The surface of the immunity protein Imm1 that this binder covered was made largely of loops, bordered by helices and strands. It presented tyrosine, isoleucine, methionine and histidine side chains, exposed backbone and a scattering of acidic groups. The binder, a 90-residue miniprotein, met it with four strands, a loop and a helix.

Target sequence: MTDSWLILSKRYGGDRRSPTANELSSAVHELFHESIPGMMESDYEEHGSASLRYGWDQGPMYVLDISRNGTVTFEQWADQDYEQELSPGQSMRVSEQRALELLSLLASGQPDQLRTEFKTGA

Starting binder sequence: HIPLEITEVRVFGPEFRGRPAALHIEHVKYRDPELGRWQPVSVLAFFAPDITVDDALAAIRDLLQRVLTDPARRREVRRRGAVTAQFLDQ

Predicted structure:
């Protein structure tokens, strides 16, 4: 067991290791507010999310996936390879501000608190 | 090597964050070696505005080969159904 890692995947691409709070805020703003002329709603359904992954090389790994429509999904994996899910993913609908709060919990290494948040919001 | 079949290509070149860009949305099917069947993926890619369609297709095929040959990345792609990439030169 060594150091954990934290990786932000932005909606329009570009992975960021160890994102700062400003980078998290910018990614959430981009997700909810930027539009690309010519993209249809079906395209946004396919390319409508950003994610933050917190984990260790040997596992576990915790994932927050945030959709443009405000749906946040919390996933827990025994590995970093998406091979063994520890429990079914949990989802809830949230505001932009709440999405950022949940990302900040994961970024500060609090997956237990995240688990509690999704139990009360389910 | 992962068998790929591009099923739809849409190209449009508006601006992205104030810069000219060529934007591709490509629907692709790939043969998943773990599942033994074809799986869909949608690719959103940003290129410099002067890229040719042939060069963009080649870049996307190369990207998908690198991603889908790695089991961990392939499983993530299978879960998401989508890949997004920026090939902007600055």
């Amino acid at each position: 067991m060594t150091d954990s890692w934290l990786i932000l995947s932005k909606r329009y691409g570009g992975d960021r290791r160890s994102p700062t709070a400003n980078e998290l805020s910018s990614a959430v703003h981009e997700l909810f507010h930027e539009s690309i002329p010519g993209m249809m709603e079906s395209d946004y359904e396919e390319h409508g999310s950003a994610s933050l992954r917190y984990g260790w090389d040997q596992g576990p790994m915790y994932v927050l996936d945030i959709s443009r429509n405000g749906t946040v999904t919390f996933e827990q994996w025994a590995d970093q390879d998406y091979e063994q899910e520890l429990s079914p993913g949990q989802s809830m609908r949230v505001s932009e501000q709440r999405a950022l709060e949940l990302l900040s919990l994961l970024a500060s290494g609090q997956p237990d608190q995240l688990r509690t948040e999704f139990k009360t919001g389910a | 090597h992962i068998p790929l079949e591009i099923t739809e290509v849409r190209v449009f070149g508006p601006e992205f964050r104030g810069r000219p860009a060529a934007l591709h949305i490509e629907h692709v099917k790939y043969r998943d070696p773990e599942l033994g069947r074809w799986q869909p993926v949608s690719v959103l890619a940003f290129f410099a505005p002067d890229i040719t369609v042939d060069d963009a297709l080649a870049a996307i095929r190369d990207l998908l080969q690198r991603v889908l040959t790695d089991p961990a990345r392939r499983r993530e792609v299978r879960r998401r159904g989508a890949v997004t990439a920026q090939f902007l030169d600055q």

All structures and changes in binding described here were computed from modelled interfaces, and none was measured. Each candidate was made from the reference, the best design up to that point, and compared with it.

## Candidate 1: Position 14

The first candidate had threonine in place of Pro14, a residue on the binder's first strand that only grazed the target's Ile36 and Pro37. It came out ahead in the prediction and became the reference. Threonine rested against Ile36 and hydrogen-bonded to the backbone of Pro37, while the binder's Leu44 gained contact with target Met39. A small branched side chain probably fitted this loop more closely than the proline ring.

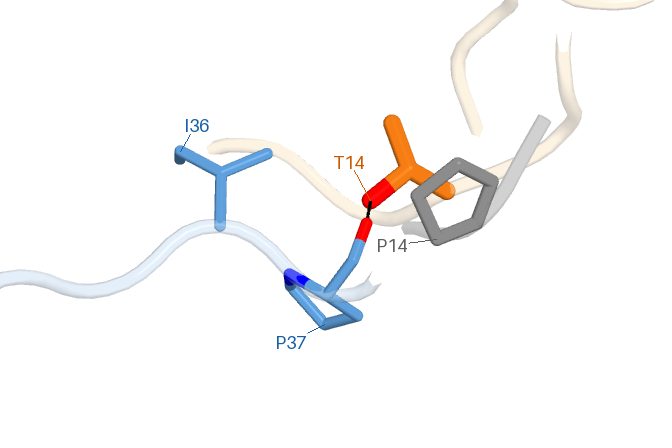
Threonine in place of binder Pro14, with the old side chain in gray, the new one in orange and the target's Ile36 and Pro37 in blue. Each close-up shows one of several predicted models, with close polar atoms joined by dashes; only those that persist from model to model count as bonds in the text.

## Candidate 2: Position 46

Histidine took the place of Phe46, which lay on the third strand against the target's Tyr12 and Ile36. The prediction put this candidate far behind. Histidine still met Tyr12 but no longer Ile36, suggesting that a smaller, more polar ring could not cover this nonpolar patch.

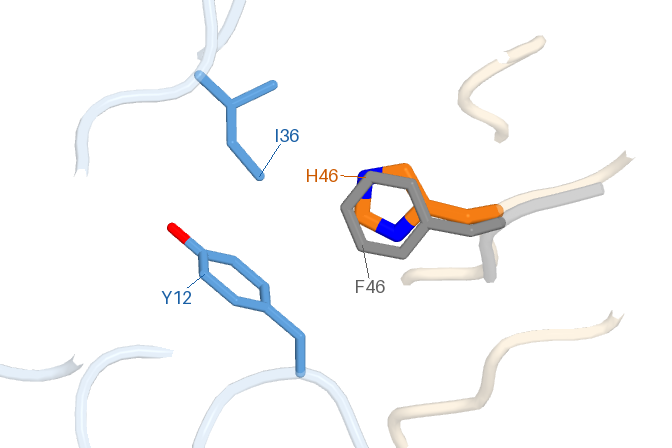
Histidine in place of binder Phe46, beside target Tyr12 and Ile36.

## Candidate 3: Position 44

On the same strand, Leu44 touched the target's Met39 and His47. With asparagine in its place, the design came out far behind in the prediction. The amide hydrogen-bonded to His47 but left Met39, and the binder's Thr14 lost its hold on target Ile36 and Pro37. The new bond was apparently poor compensation for leucine's hydrocarbon surface.

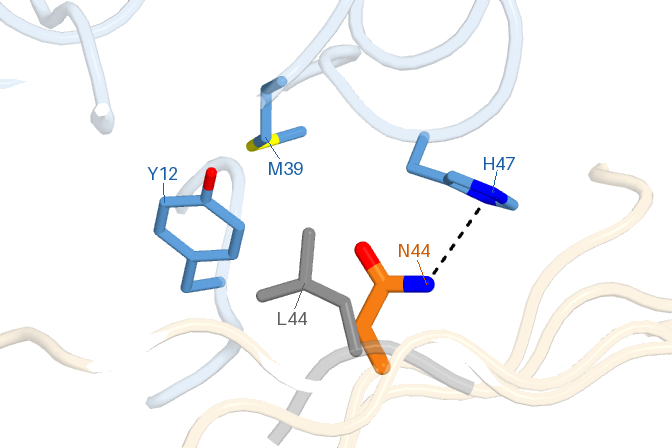
Asparagine in place of binder Leu44, with target Tyr12, Met39 and His47.

## Candidate 4: Position 80

Lysine replaced Arg80, which reached from the binder's second helix to form a salt bridge with target Asp65. The candidate came out level in the prediction and was not kept. Lysine made only glancing contact with the target's Ser51 and Asp65, so a close salt bridge seemed to add little here.

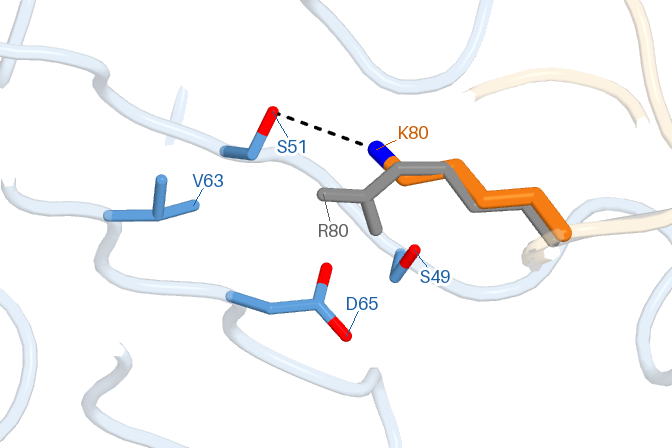
Lysine in place of binder Arg80, near target Ser49, Ser51, Val63 and Asp65.

## Candidate 5: Position 14

Isoleucine stood in place of Thr14, which had touched target Ile36 and bonded to the backbone of Pro37. In the prediction it came out behind. Contact with Ile36 survived, but the hydrogen bond was gone and the binder's Phe12 parted from target Met39. The extra bulk may have been awkward beside the loop, with no hydroxyl to offset it.

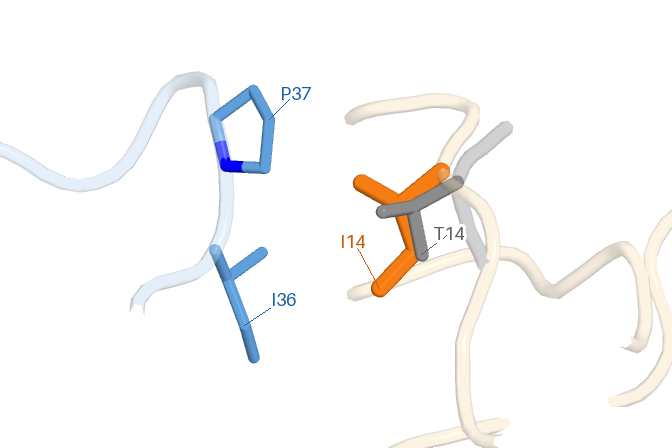
Isoleucine in place of binder Thr14, beside target Ile36 and Pro37.

## Candidate 6: Position 42

Ser42, on the third strand, sat against the target's Glu46 and His47 and hydrogen-bonded to both. Threonine in its place left the design behind the reference in the prediction. Although it too carried a hydroxyl, it made neither bond and touched only His47. Its added methyl group probably kept the hydroxyl from lining up with these partners.

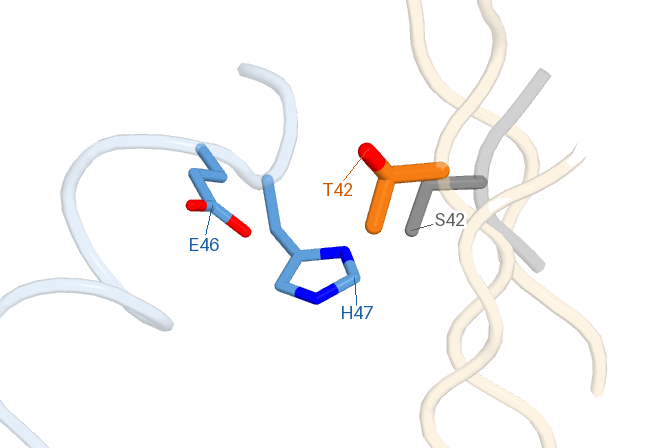
Threonine in place of binder Ser42, with target Glu46 and His47.

## Candidate 7: Position 86

This candidate had arginine in place of Gln86, a fourth-strand residue that lay against target Gly13 and hydrogen-bonded to the backbone of Tyr12 and Gly13. Predicted binding was about the same, and glutamine stayed. Arginine preserved the backbone bonds and added contact with Tyr12, but brought its positive charge near the target's Lys10. Gain and repulsion may have cancelled.

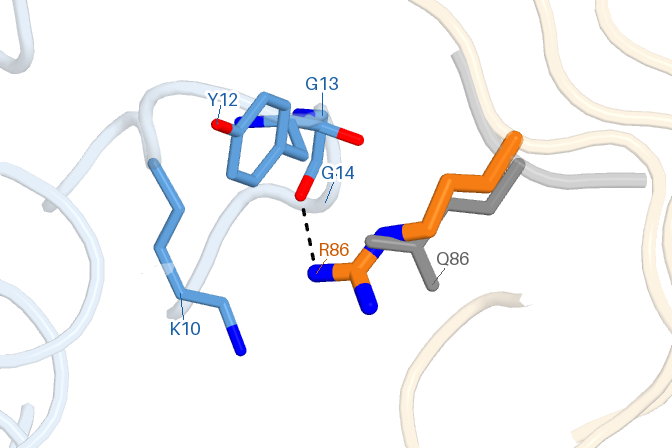
Arginine in place of binder Gln86, with target Lys10, Tyr12, Gly13 and Gly14.

## Candidate 8: Position 15

Aspartate replaced Glu15, a first-strand residue that scarcely reached the target's Ile36 and Pro37. The prediction favored neither design, so the reference stood. Aspartate was similarly remote, and although the binder's Arg17 gained a salt bridge with target Glu34, shortening so peripheral a side chain apparently mattered little.

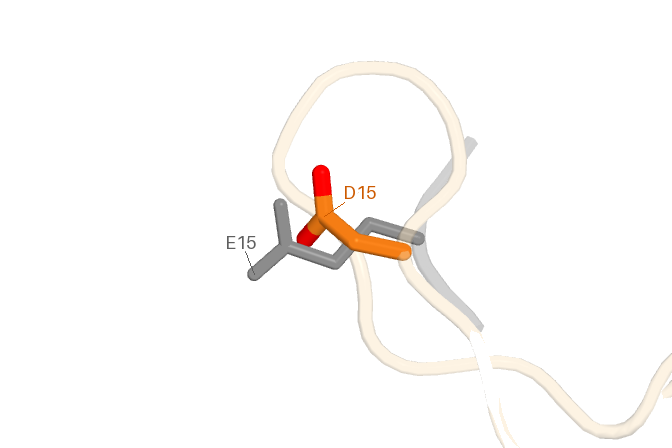
Aspartate in place of binder Glu15, with no target residue near enough to be drawn.

## Candidate 9: Position 79

Arg79, on the second helix, formed a salt bridge with target Glu75 and leaned against Tyr82. The candidate with glycine in its place came out ahead in the prediction and became the new reference. Glycine made no lasting contact with the target, and nothing was gained elsewhere, so the contacts did not explain the result. Possibly the long arginine had cost more to accommodate than its interactions returned.

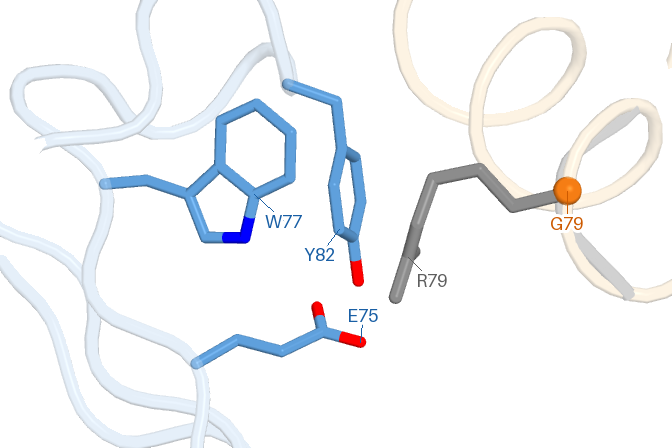
Glycine in place of binder Arg79, with target Glu75, Trp77 and Tyr82.

## Candidate 10: Position 15

Leucine went in place of Glu15, which still only brushed the target's Ile36 and Pro37. The two designs came out even in the prediction, and glutamate was retained. Leucine engaged that loop no more closely. With acidic and nonpolar side chains faring alike, the position appeared to lie outside the working interface.

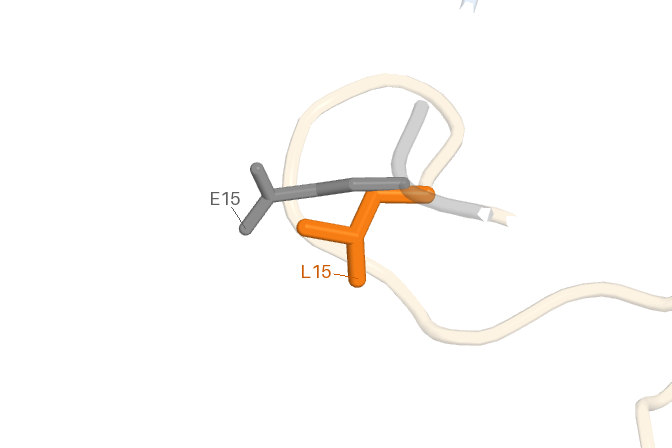
Leucine in place of binder Glu15, with no target residue within drawing range.

## Candidate 11: Positions 72 and 84

Two substitutions came together: glycine in place of Ala72 and serine in place of Thr84. The alanine, on the second helix, had touched target Asp81. The threonine, on the fourth strand, had met target His47 and hydrogen-bonded to the backbone of Gly13. The pair came out ahead in the prediction, and both were carried into the new reference.

Gly72 hardly reached the target's Asp81 and Tyr82, whereas Ser84 nestled against Tyr12 and hydrogen-bonded to His47 and the backbone of Arg11. The binder's Leu44 now reached target Tyr12, and its Glu76 paired with target Arg53, although its Asp70 drew near the similarly charged Asp81. Smaller residues may have let the surfaces settle together, but neither substitution was tested alone, so neither could be given the credit.

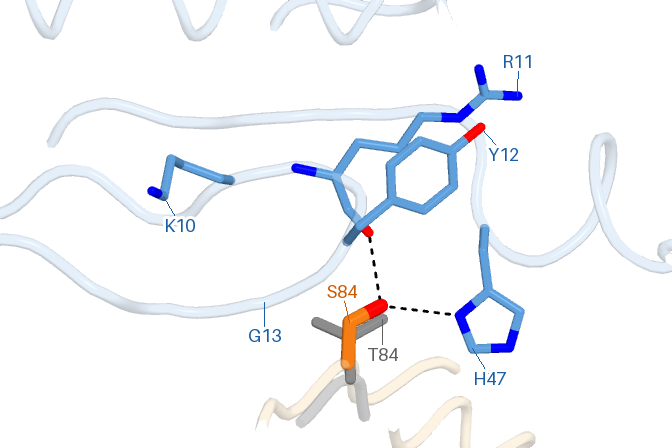
Serine in place of binder Thr84, with target Lys10, Arg11, Tyr12, Gly13 and His47.

## Candidate 12: Position 80

Lysine was again tried in place of Arg80, which now had a hydrogen bond to target Ser51 as well as its salt bridge with Asp65. The prediction showed no appreciable change, and arginine remained. This time lysine reproduced both interactions, suggesting that either long, basic side chain could serve.

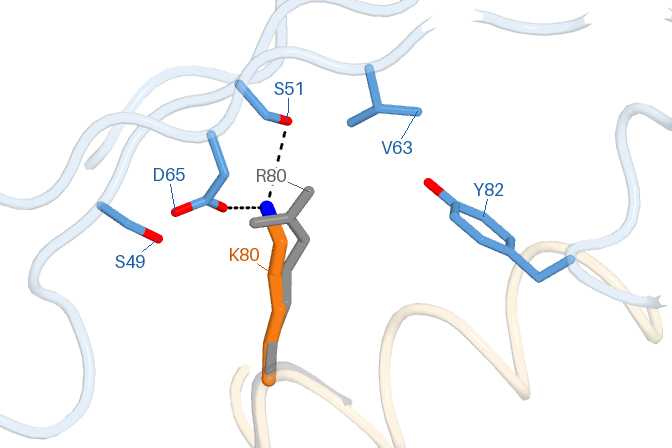
Lysine in place of binder Arg80, among target Ser49, Ser51, Val63, Asp65 and Tyr82.

## Candidate 13: Positions 12 and 14

Tyrosines were put in place of both Phe12 and Thr14 on the first strand. The phenylalanine had covered the target's Gly38 and Met39, and the threonine had touched Ile36 and bonded to the backbone of Pro37. This candidate came out far behind in the prediction.

The binder's new Tyr12 kept the old contacts and added hydrogen bonds to target Asp43 and the backbone of Met40. Its Tyr14 lay over target Ile36 and Pro37, bonding to Glu34 and the backbone of Ser35. However, binder Phe16 lost target Ile36, and binder Leu44 lost target Met39. The added bulk may have disturbed the nonpolar packing nearby, though the effect could not be assigned to either tyrosine.

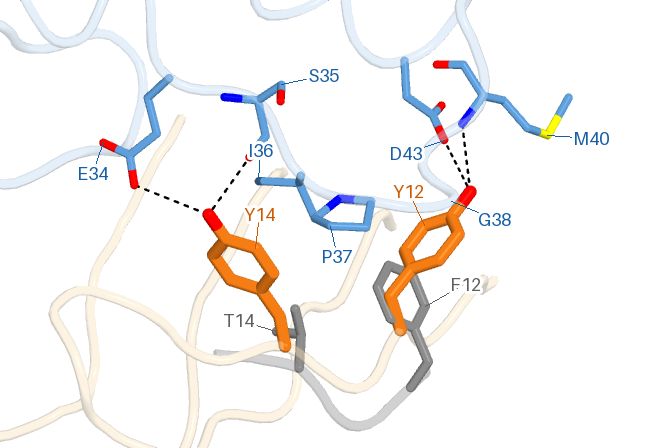
Tyrosines in place of binder Phe12 and Thr14, with target Glu34, Ser35, Ile36, Pro37, Gly38, Met40 and Asp43.

## Candidate 14: Position 44

Arginine replaced Leu44, which by now touched the target's Tyr12, Met39 and His47. The prediction placed it far behind the reference. Arginine kept those neighbors and hydrogen-bonded to the backbone of Arg11 and His47, but its charge lay close to that of target Arg11. A charge in this largely nonpolar site, beside another of the same sign, probably outweighed the added bonds.

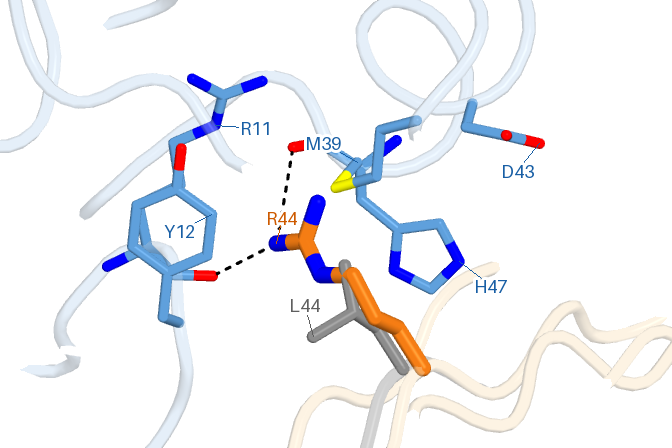
Arginine in place of binder Leu44, with target Arg11, Tyr12, Met39, Asp43 and His47.

## Candidate 15: Position 44

Serine was next put in place of Leu44, amid the same target residues, Tyr12, Met39 and His47. It too came out far behind in the prediction. Serine reached only His47, presumably leaving the site underfilled. Small, medium and large polar side chains had all fared badly here, which pointed to leucine's nonpolar character as well as its size.

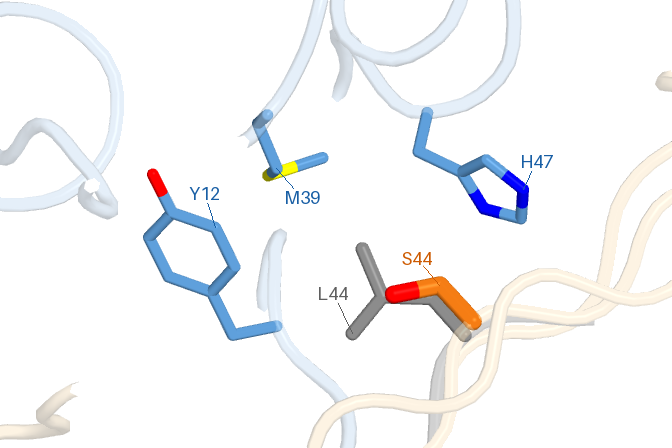
Serine in place of binder Leu44, with target Tyr12, Met39 and His47.

## Candidate 16: Position 14

Valine took the place of Thr14, the partner of target Ile36 and the Pro37 backbone. It came out level in the prediction, and threonine was kept. Valine touched Ile36 without making the hydrogen bond, and binder Phe12 lost target Met39, as it had with isoleucine. Since valine resembles threonine in shape and isoleucine is larger, compact size seemed more important than the bond, although the two were judged against different references.

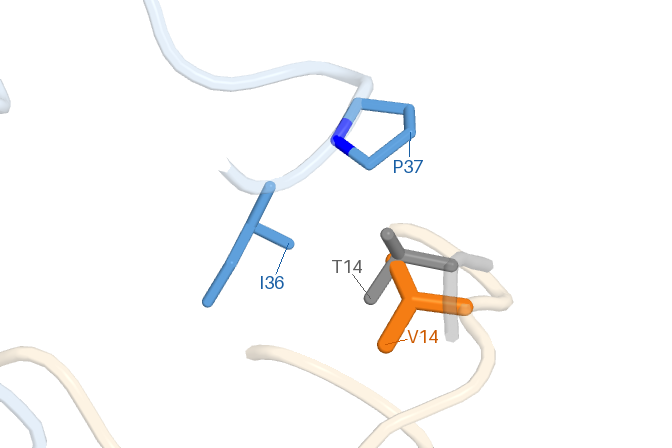
Valine in place of binder Thr14, beside target Ile36 and Pro37.

## Candidate 17: Position 82

Phenylalanine replaced Ala82, a fourth-strand residue resting against target His47. In the prediction the candidate was neither ahead nor behind, and it was not adopted. The ring spread over the target's Glu46, His47 and Ser49, and binder Arg80 gained hydrogen bonds to Ser49. This polar patch evidently had room for a ring but may have offered it little hydrophobic reward.

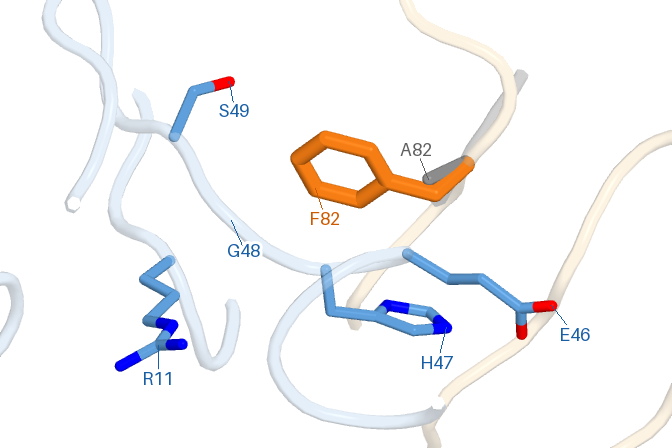
Phenylalanine in place of binder Ala82, with target Arg11, Glu46, His47, Gly48 and Ser49.

## What the predictions favored

The best design was candidate 11, which carried Thr14, Gly72, Gly79 and Ser84. It came out far ahead of the starting design in the prediction, and its interface was modelled with confidence.

Final binder sequence: HIPLEITEVRVFGTEFRGRPAALHIEHVKYRDPELGRWQPVSVLAFFAPDITVDDALAAIRDLLQRVLTDPGRRREVRGRGAVSAQFLDQ

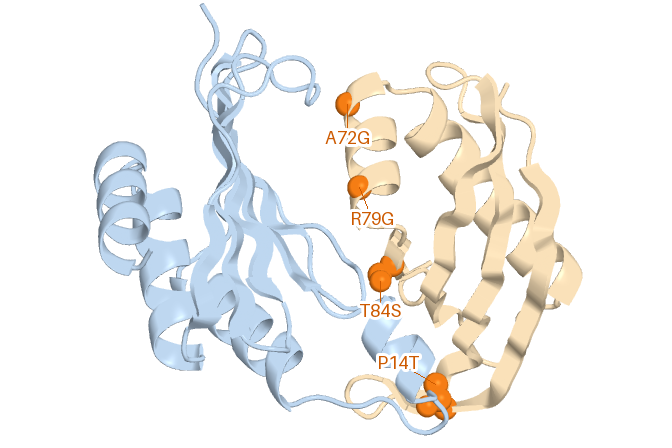
The whole final complex, with the target in pale blue, the binder in pale orange and the side chains that differ from the start as orange spheres.

The predictions favored nonpolar cover for the target's Tyr12, Ile36 and Met39, supplied above all by the binder's Leu44 and Phe46. Binder Phe12, Phe16 and Leu23 extended that cover, though none was tested alone. Around it, small residues were preferred: threonine or valine at binder position 14 beside target Ile36, and serine at 42 to bond with target Glu46 and His47. Glycine was favored over arginine at 79, while Gly72 and Ser84 were supported only as a pair.

Binder positions 15, 80, 82 and 86 tolerated the substitutions tried without predicted gain. The salt bridges from binder Arg10 to target Asp43, and from binder Arg17 to target Glu30 and Glu34, were present in the final model, but neither arginine was varied. The predictions argued against polar or charged side chains at 44, histidine at 46, a branch at 42, isoleucine at 14 and tyrosines together at 12 and 14. On this surface, extra hydrogen bonds did not make up in the predictions for a poorer nonpolar fit.